Q: What surface does this minibinder cover on its target, the DUF4340 domain-containing protein from a Lachnospiraceae bacterium?

The target is: MIWADFEDISGVKISLEEVEYELTVKEEGKEKIWYYQDDEIETDDFRNALNSLSASAFTEEEPADKEEISLTLQIDNENQPEAEIELYRYDGNKCLAVVDGEPVSLVDRSHVVDLIEAVNAIVLN

The starting binder is: SSSYYNISPRMAELIEKLAKDKKNFEAYQELQSELEYVIKNGSKEEIEKQFKGVEELGAKKGVKAYIKLLFIELLFIYLEKN

Modelled complex:
């Protein structure tokens, strides 16, 4: 029942370089407004990077190298569903996407770099 | 559409193609496009019915993780619309 649970998203926990960051979202009127440490943020680059992750190939290989970044969707309802994506180094061109512990696909590393840069722009400014 | 899954015949066909060949990247991309269209054009009720049906059929056909990745990729398109 994961899609219905996305309606109740309250934030995203991000693990990057062994540091955890938390983006939170609050519904204000009919808009969802995103925050980092109580400051309203723009999420355009973060959203575009996530939308661009599209698989470039599918695989069942287990990760064998360093995690580059992981995201855990925070959903505030009674189901508390699992919604985690981990992105591991695979080679110079690809990262391995693992969804809730299951290897799924290779994604272009350039899009993972864009995601990391979007996160850094939010949490290091 | 079937009351069992509440999804369009096209989406059901794409899930079946992906289930038969998990390397069928074209079927995955087409499914993403169909769901994106539903997000942008459907009522909230239609979006919920179609996505629930995709999730259920995907789980039954053994491609749940692929559907979950797809849903994560579509999350912010959905949140911007709704």
């Amino acid at each position: 029942m994961i899609w219905a649970d996305f309606e109740d998203i309250s934030g995203v926990k991000i693990s990057l370089e062994e540091v955890e960051y938390e983006l939170t979202v609050k519904e204000e009127g009919k808009e969802k407004i995103w925050y980092y440490q109580d400051d309203e943020i723009e999420t355009d680059d973060f959203r575009n990077a996530l939308n661009s992750l599209s698989a470039s190939a599918f695989t069942e290989e287990e990760p064998a190298d360093k995690e580059e970044i992981s995201l855990t969707l925070q959903i505030d309802n009674e189901n508390q569903p699992e919604a985690e994506i981990e992105l591991y180094r695979y080679d110079g061109n690809k990262c391995l996407a693992v969804v809730d512990g299951e290897p799924v696909s290779l994604v272009d590393r350039s899009h993972v770099v864009d995601l990391i840069e979007a996160v850094n722009a939010i949490v290091l400014n | 559409s079937s009351s069992y899954y509440n999804i369009s015949p096209r989406m059901a066909e794409l899930i079946e193609k992906l289930a038969k060949d998990k390397k069928n990247f074209e079927a995955y991309q087409e499914l993403q496009s169909e769901l994106e269209y539903v997000i942008k054009n459907g009522s909230k009720e239609e979006i919920e019915k179609q996505f629930k049906g995709v999730e259920e059929l995907g789980a039954k056909k053994g491609v749940k993780a692929y559907i979950k990745l797809l849903f994560i990729e579509l999350l912010f398109i959905y949140l911007e619309k709704n």

A: It covers the target's N-terminal loop around W3, F6 and E7, a helix bearing R47, L50 and N51, and strands carrying F58, L73, V99 and V104. The binder's fourth helix makes most of the contacts. All structures and binding effects here are predictions from modelled interfaces, not measurements. Each mutant alters the binder and is compared with the reference, the best design so far.

Q: What does K68->I + E73->D + F76->L do?

A: It ranks far worse, with no reliable pose. The binder gives up K68, which forms a salt bridge with target D100, and F76, whose ring lies against target W34, F46, R47 and L50. Either could matter, while binder E73 only grazes the target.

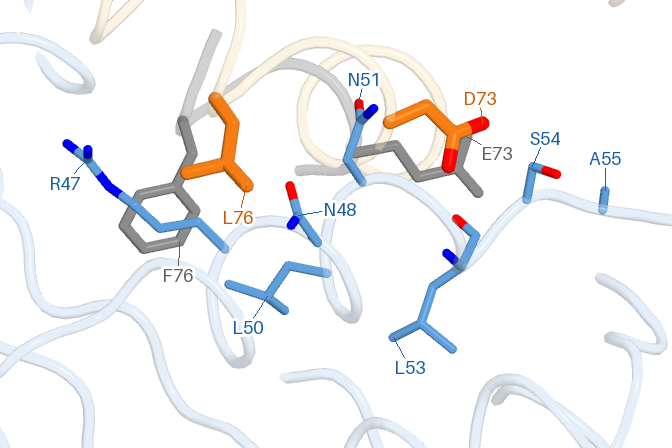
F76->L and E73->D near target R47, L50 and N51, with old side chains gray, new ones orange and target residues blue. Each close-up shows one of several predicted models, with close polar atoms joined by dashes; the text goes by what most predictions agree on, which may be fewer bonds.

Q: And K44->I + E55->D + K68->E?

A: This is a large predicted loss, and the binder's placement is uncertain. Its K44 and K68 pair with target E7 and D100, and its E55 rests on target M1 and I2. Removing both positive charges and putting an acid near D100 plausibly hurts.

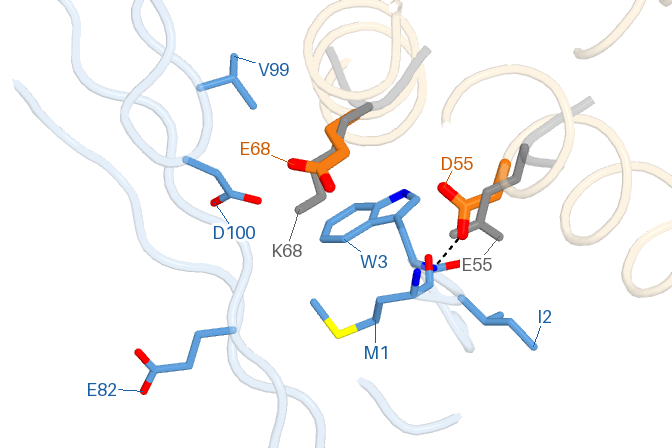
K68->E and E55->D with target M1, I2, V99 and D100.

Q: How does Y66->F + L75->I fare?

A: It ranks better and becomes the reference. Binder F66 keeps the tyrosine's contacts with target F58 and V104, so the hydroxyl seems dispensable. Binder I75 sits against target W3 and F6, where leucine touches F6, I9 and L73. Both suit nonpolar surroundings, but neither can be credited alone.

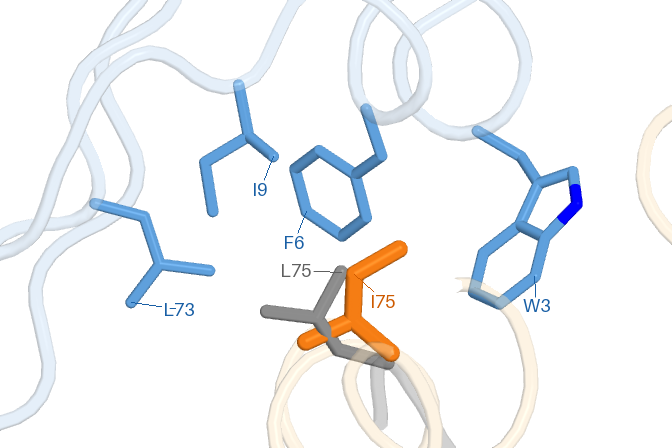
L75->I among target W3, F6, I9 and L73.

Q: What about Q29->E + I77->Y?

A: The pair ranks far worse. Binder Q29 only brushes target S54 and binder I77 leans on target N51, but neither replacement holds a steady contact. Binder Q32 also loses its hydrogen bond to the backbone of N51.

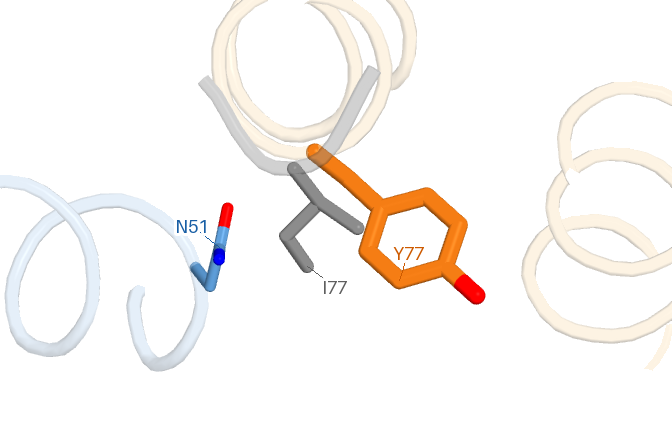
I77->Y beside target N51.

Q: What comes of Y28->M + E48->Y + Y78->V?

A: A large predicted loss, without a dependable pose. Binder Y28 touches target A55, while binder Y78 lies against target W3 and hydrogen-bonds to E7. Losing those rings may outweigh any relief from removing binder E48, an acid close to E7.

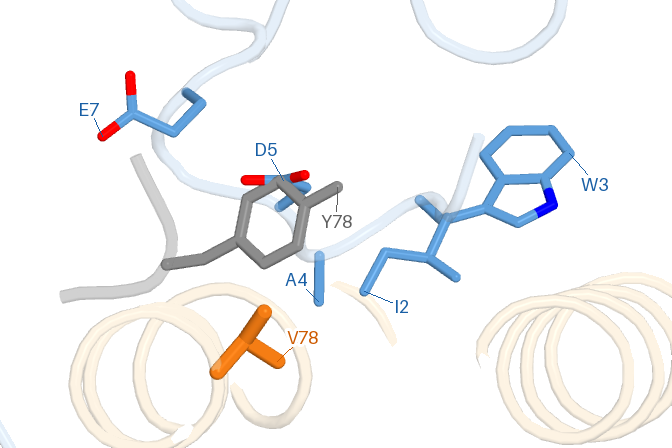
Y78->V near target W3, D5 and E7.

Q: How does F51->M + A65->K + I77->Y compare?

A: It brings a large predicted gain and is the new reference. The pose shifts: binder position 51 moves from target W3 to F6, and binder I39 and I47 join it there. Binder K65 hydrogen-bonds to the backbone of target P103, replacing alanine's contact with E102. Binder Y77 bonds through its own backbone to target N51. Since I77->Y also appears in a losing mutant, its effect may depend on its companions.

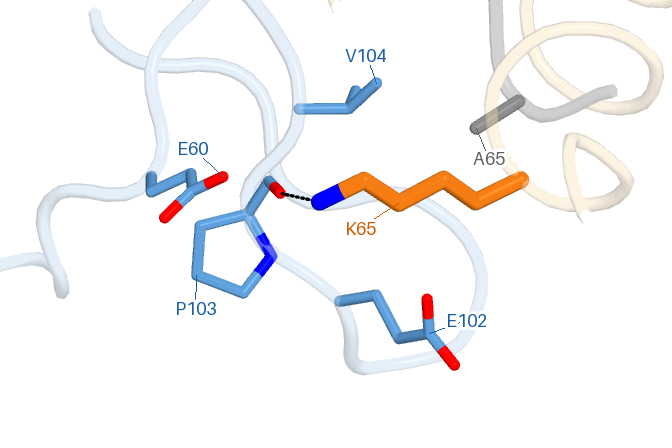
A65->K near target E102, P103 and V104.

Q: What happens with F66->M + I75->L?

A: The mutant ranks far worse. Binder M66 keeps target F58 but loses V104. In the shifted pose, binder I75 reaches target W3, F6, I9 and L73, whereas leucine reaches just W3 and F6. Thinner nonpolar packing at both sites is a likely cause.

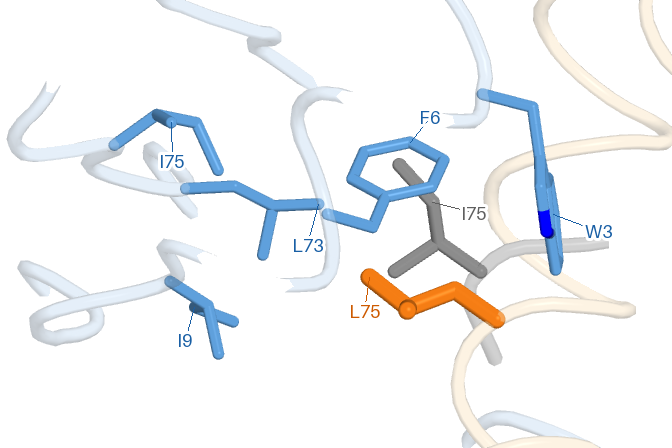
I75->L with target W3, F6, I9 and L73.

Q: And I75->W + Y78->F?

A: That is a predicted loss. Binder W75 keeps the isoleucine's partners and adds a hydrogen bond to the backbone of target F6. However, binder F78 lacks the tyrosine's steady hold on target F6 and E7, and binder I39 and I47 leave F6. The bulkier tryptophan or the missing hydroxyl may unsettle this patch.

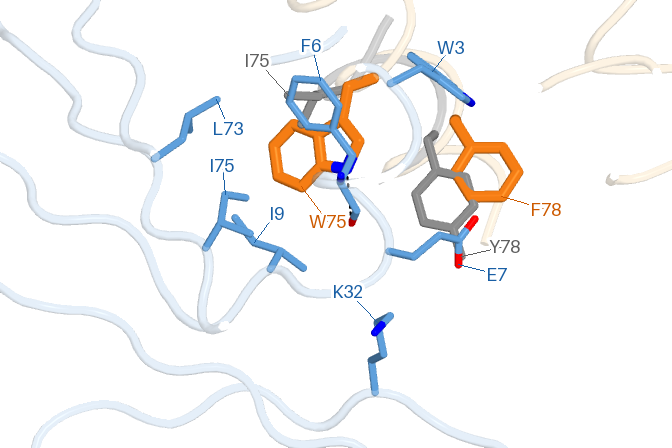
I75->W and Y78->F around target W3, F6, E7 and I9.

Q: Where does Y28->F + F71->Y + Y77->M land?

A: It ranks far worse. Binder F28 still meets target F58, and binder M77 keeps the backbone bond to target N51. The clearest local change is that binder Y71 loses the phenylalanine's contact with target W3, perhaps because a hydroxyl is awkward there.

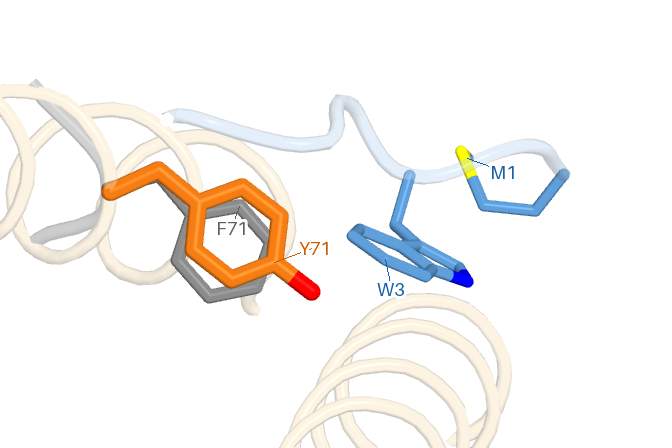
F71->Y near target M1 and W3.

Q: What is the effect of E55->Q + L69->K + Y78->K?

A: The predicted loss is large, despite new polar contacts. Binder Q55 bonds to the backbone of target M1, binder K69 to target S105, and binder K78 pairs with target E7. But position 78 stops covering target F6, and K69 puts a charge among target I85, V99 and V104, where leucine simply rests on V104. Burying that charge is probably costly.

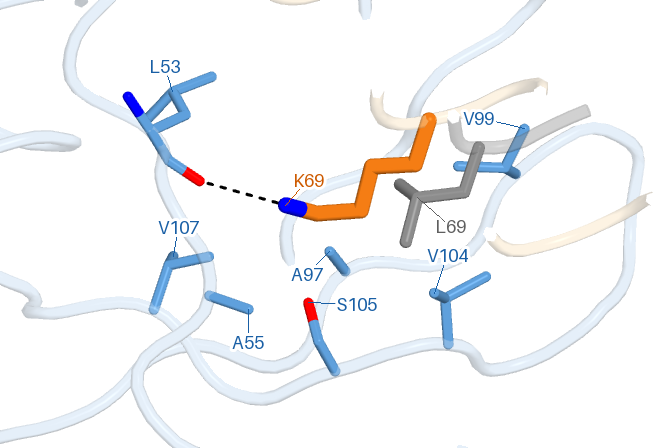
L69->K near target V99, V104 and S105.

Q: What about K65->P + L79->F?

A: It ranks far worse, and the pose moves. Proline at binder position 65 cannot donate the lysine's hydrogen bond to target P103. Binder F79 touches target I9 and K32, giving up the leucine's contact with W34 and its backbone bond to R47. The ring may be too bulky.

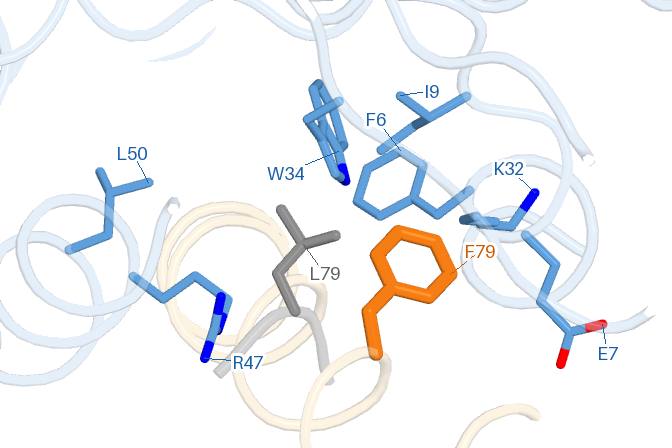
L79->F among target I9, K32, W34 and R47.

Q: How does Y28->F + I75->D + Y77->A do?

A: A large predicted loss follows, with no trustworthy pose. Binder Y28 touches target F58 and Y77 bonds to target N51, but the likeliest culprit is the aspartate, which puts a charge where isoleucine nestles among target W3, F6, I9 and L73.

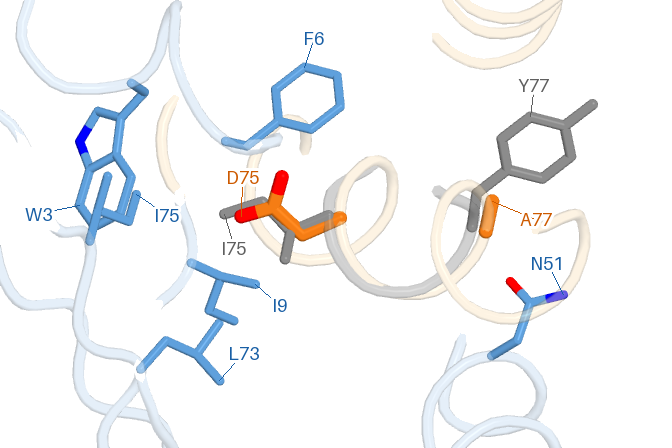
I75->D and Y77->A, laid onto the reference pose, with target W3, F6, N51 and L73.

Q: And E55->M + K68->G + Y77->S?

A: This one ranks far worse, in a shifted pose. Binder G68 cannot form the salt bridge to target D100, and binder S77 loses the backbone bond to target N51. Binder M55 finds no steady partner where glutamate only skims the target, so the lost polar links seem more relevant.

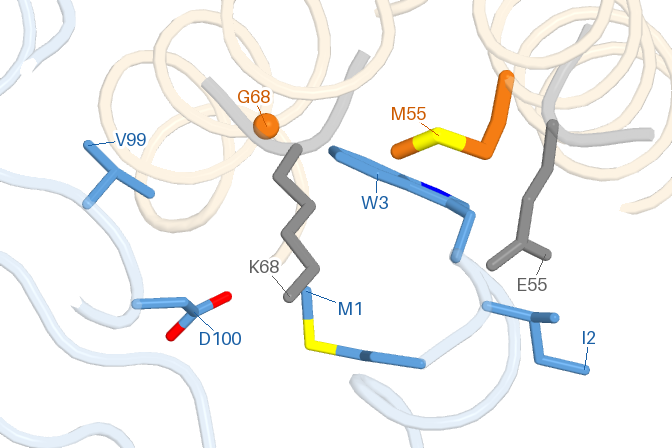
K68->G and E55->M with target M1, W3, V99 and D100.

Q: What does E48->I + I75->M + F76->Y give?

A: It gives a large predicted loss. Binder I48 removes an acid near target D5 and E7 but loosens the contact with A4. Binder M75 loses target W3 and I9, and binder Y76 trades target L50 and L73 for W34, T43, F46 and R47. The central packing appears disturbed.

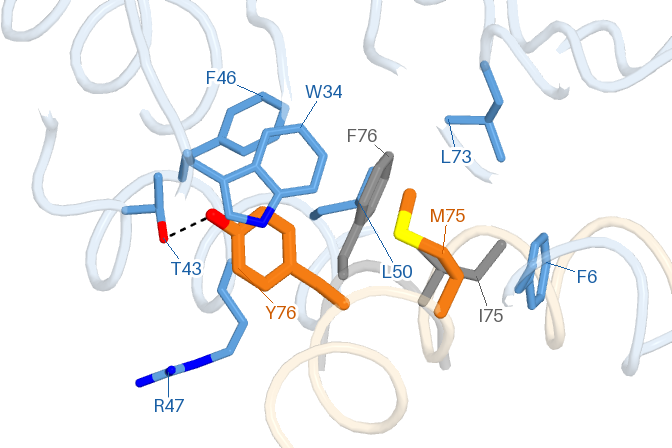
F76->Y and I75->M, with the old binder laid onto the new pose, near target F6, W34, L50 and L73.

Q: How about E55->L + L79->K?

A: The mutant ranks far worse, and the binder shifts. Its L55 gains contact with target I2, but its K79 hardly reaches target R47, whereas leucine lies against I9, W34 and R47. Lysine probably suits neither the nonpolar residues nor the positive arginine.

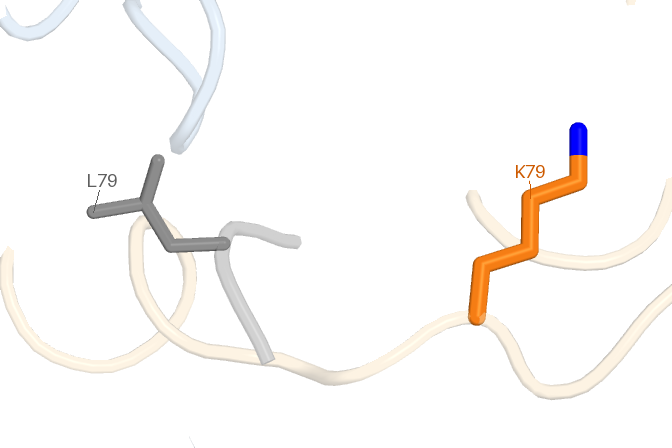
L79->K, with the old binder laid onto the new pose and no target residue close enough to draw.

Q: What does L18->F + I72->L + F76->Y do?

A: It is a large predicted loss, with no well-defined pose. In the reference, binder L18 meets target F58, I72 meets target A83 and V99, and F76 meets target L50 and L73. These old contacts do not single out a cause, though F76->Y has now appeared in two losing mutants.

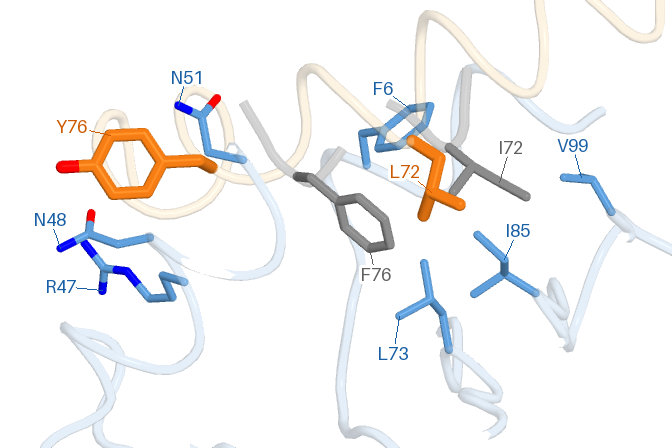
I72->L and F76->Y near target F6, N51, L73 and V99.

Q: Which design is best overall?

A: The one carrying F51->M + A65->K + Y66->F + L75->I + I77->Y. It ranks far better than the start, with a confidently predicted interface.

Its sequence is: SSSYYNISPRMAELIEKLAKDKKNFEAYQELQSELEYVIKNGSKEEIEKQMKGVEELGAKKGVKKFIKLLFIELIFYYLEKN

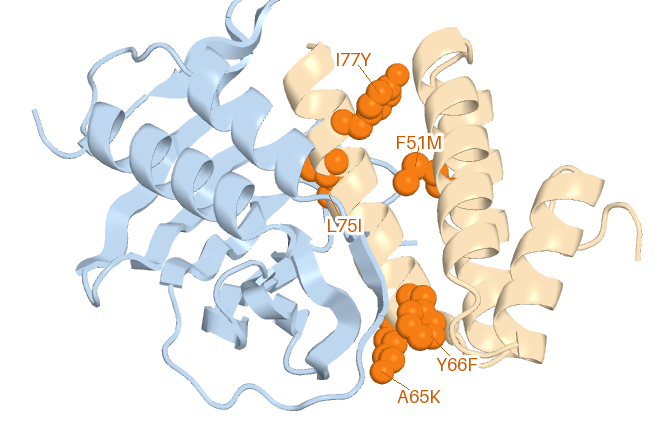
The final complex, with the target pale blue, the binder pale orange and side chains that differ from the start as orange spheres.

Q: What does this target want from a binder?

A: The predictions favor a well-fitted nonpolar fourth helix, though grouped mutations make single preferences tentative. Binder I75, F76 and L79 cover the patch formed by target F6, I9, W34, L50 and L73, with binder F71 on target W3 and binder M51 and Y78 on target F6. Binder F25 and F66 cover target F58, while binder L69 and I72 meet target V104 and V99 respectively.

Around that core, they favor binder lysines at 44 and 68 for target E7 and D100, a lysine at 65 for the backbone of target P103, and binder Y77 beside target N51. They argue against charges at binder positions 69, 75 and 79, added hydroxyls at 71 and 76, and trading nonpolar packing for extra polar bonds.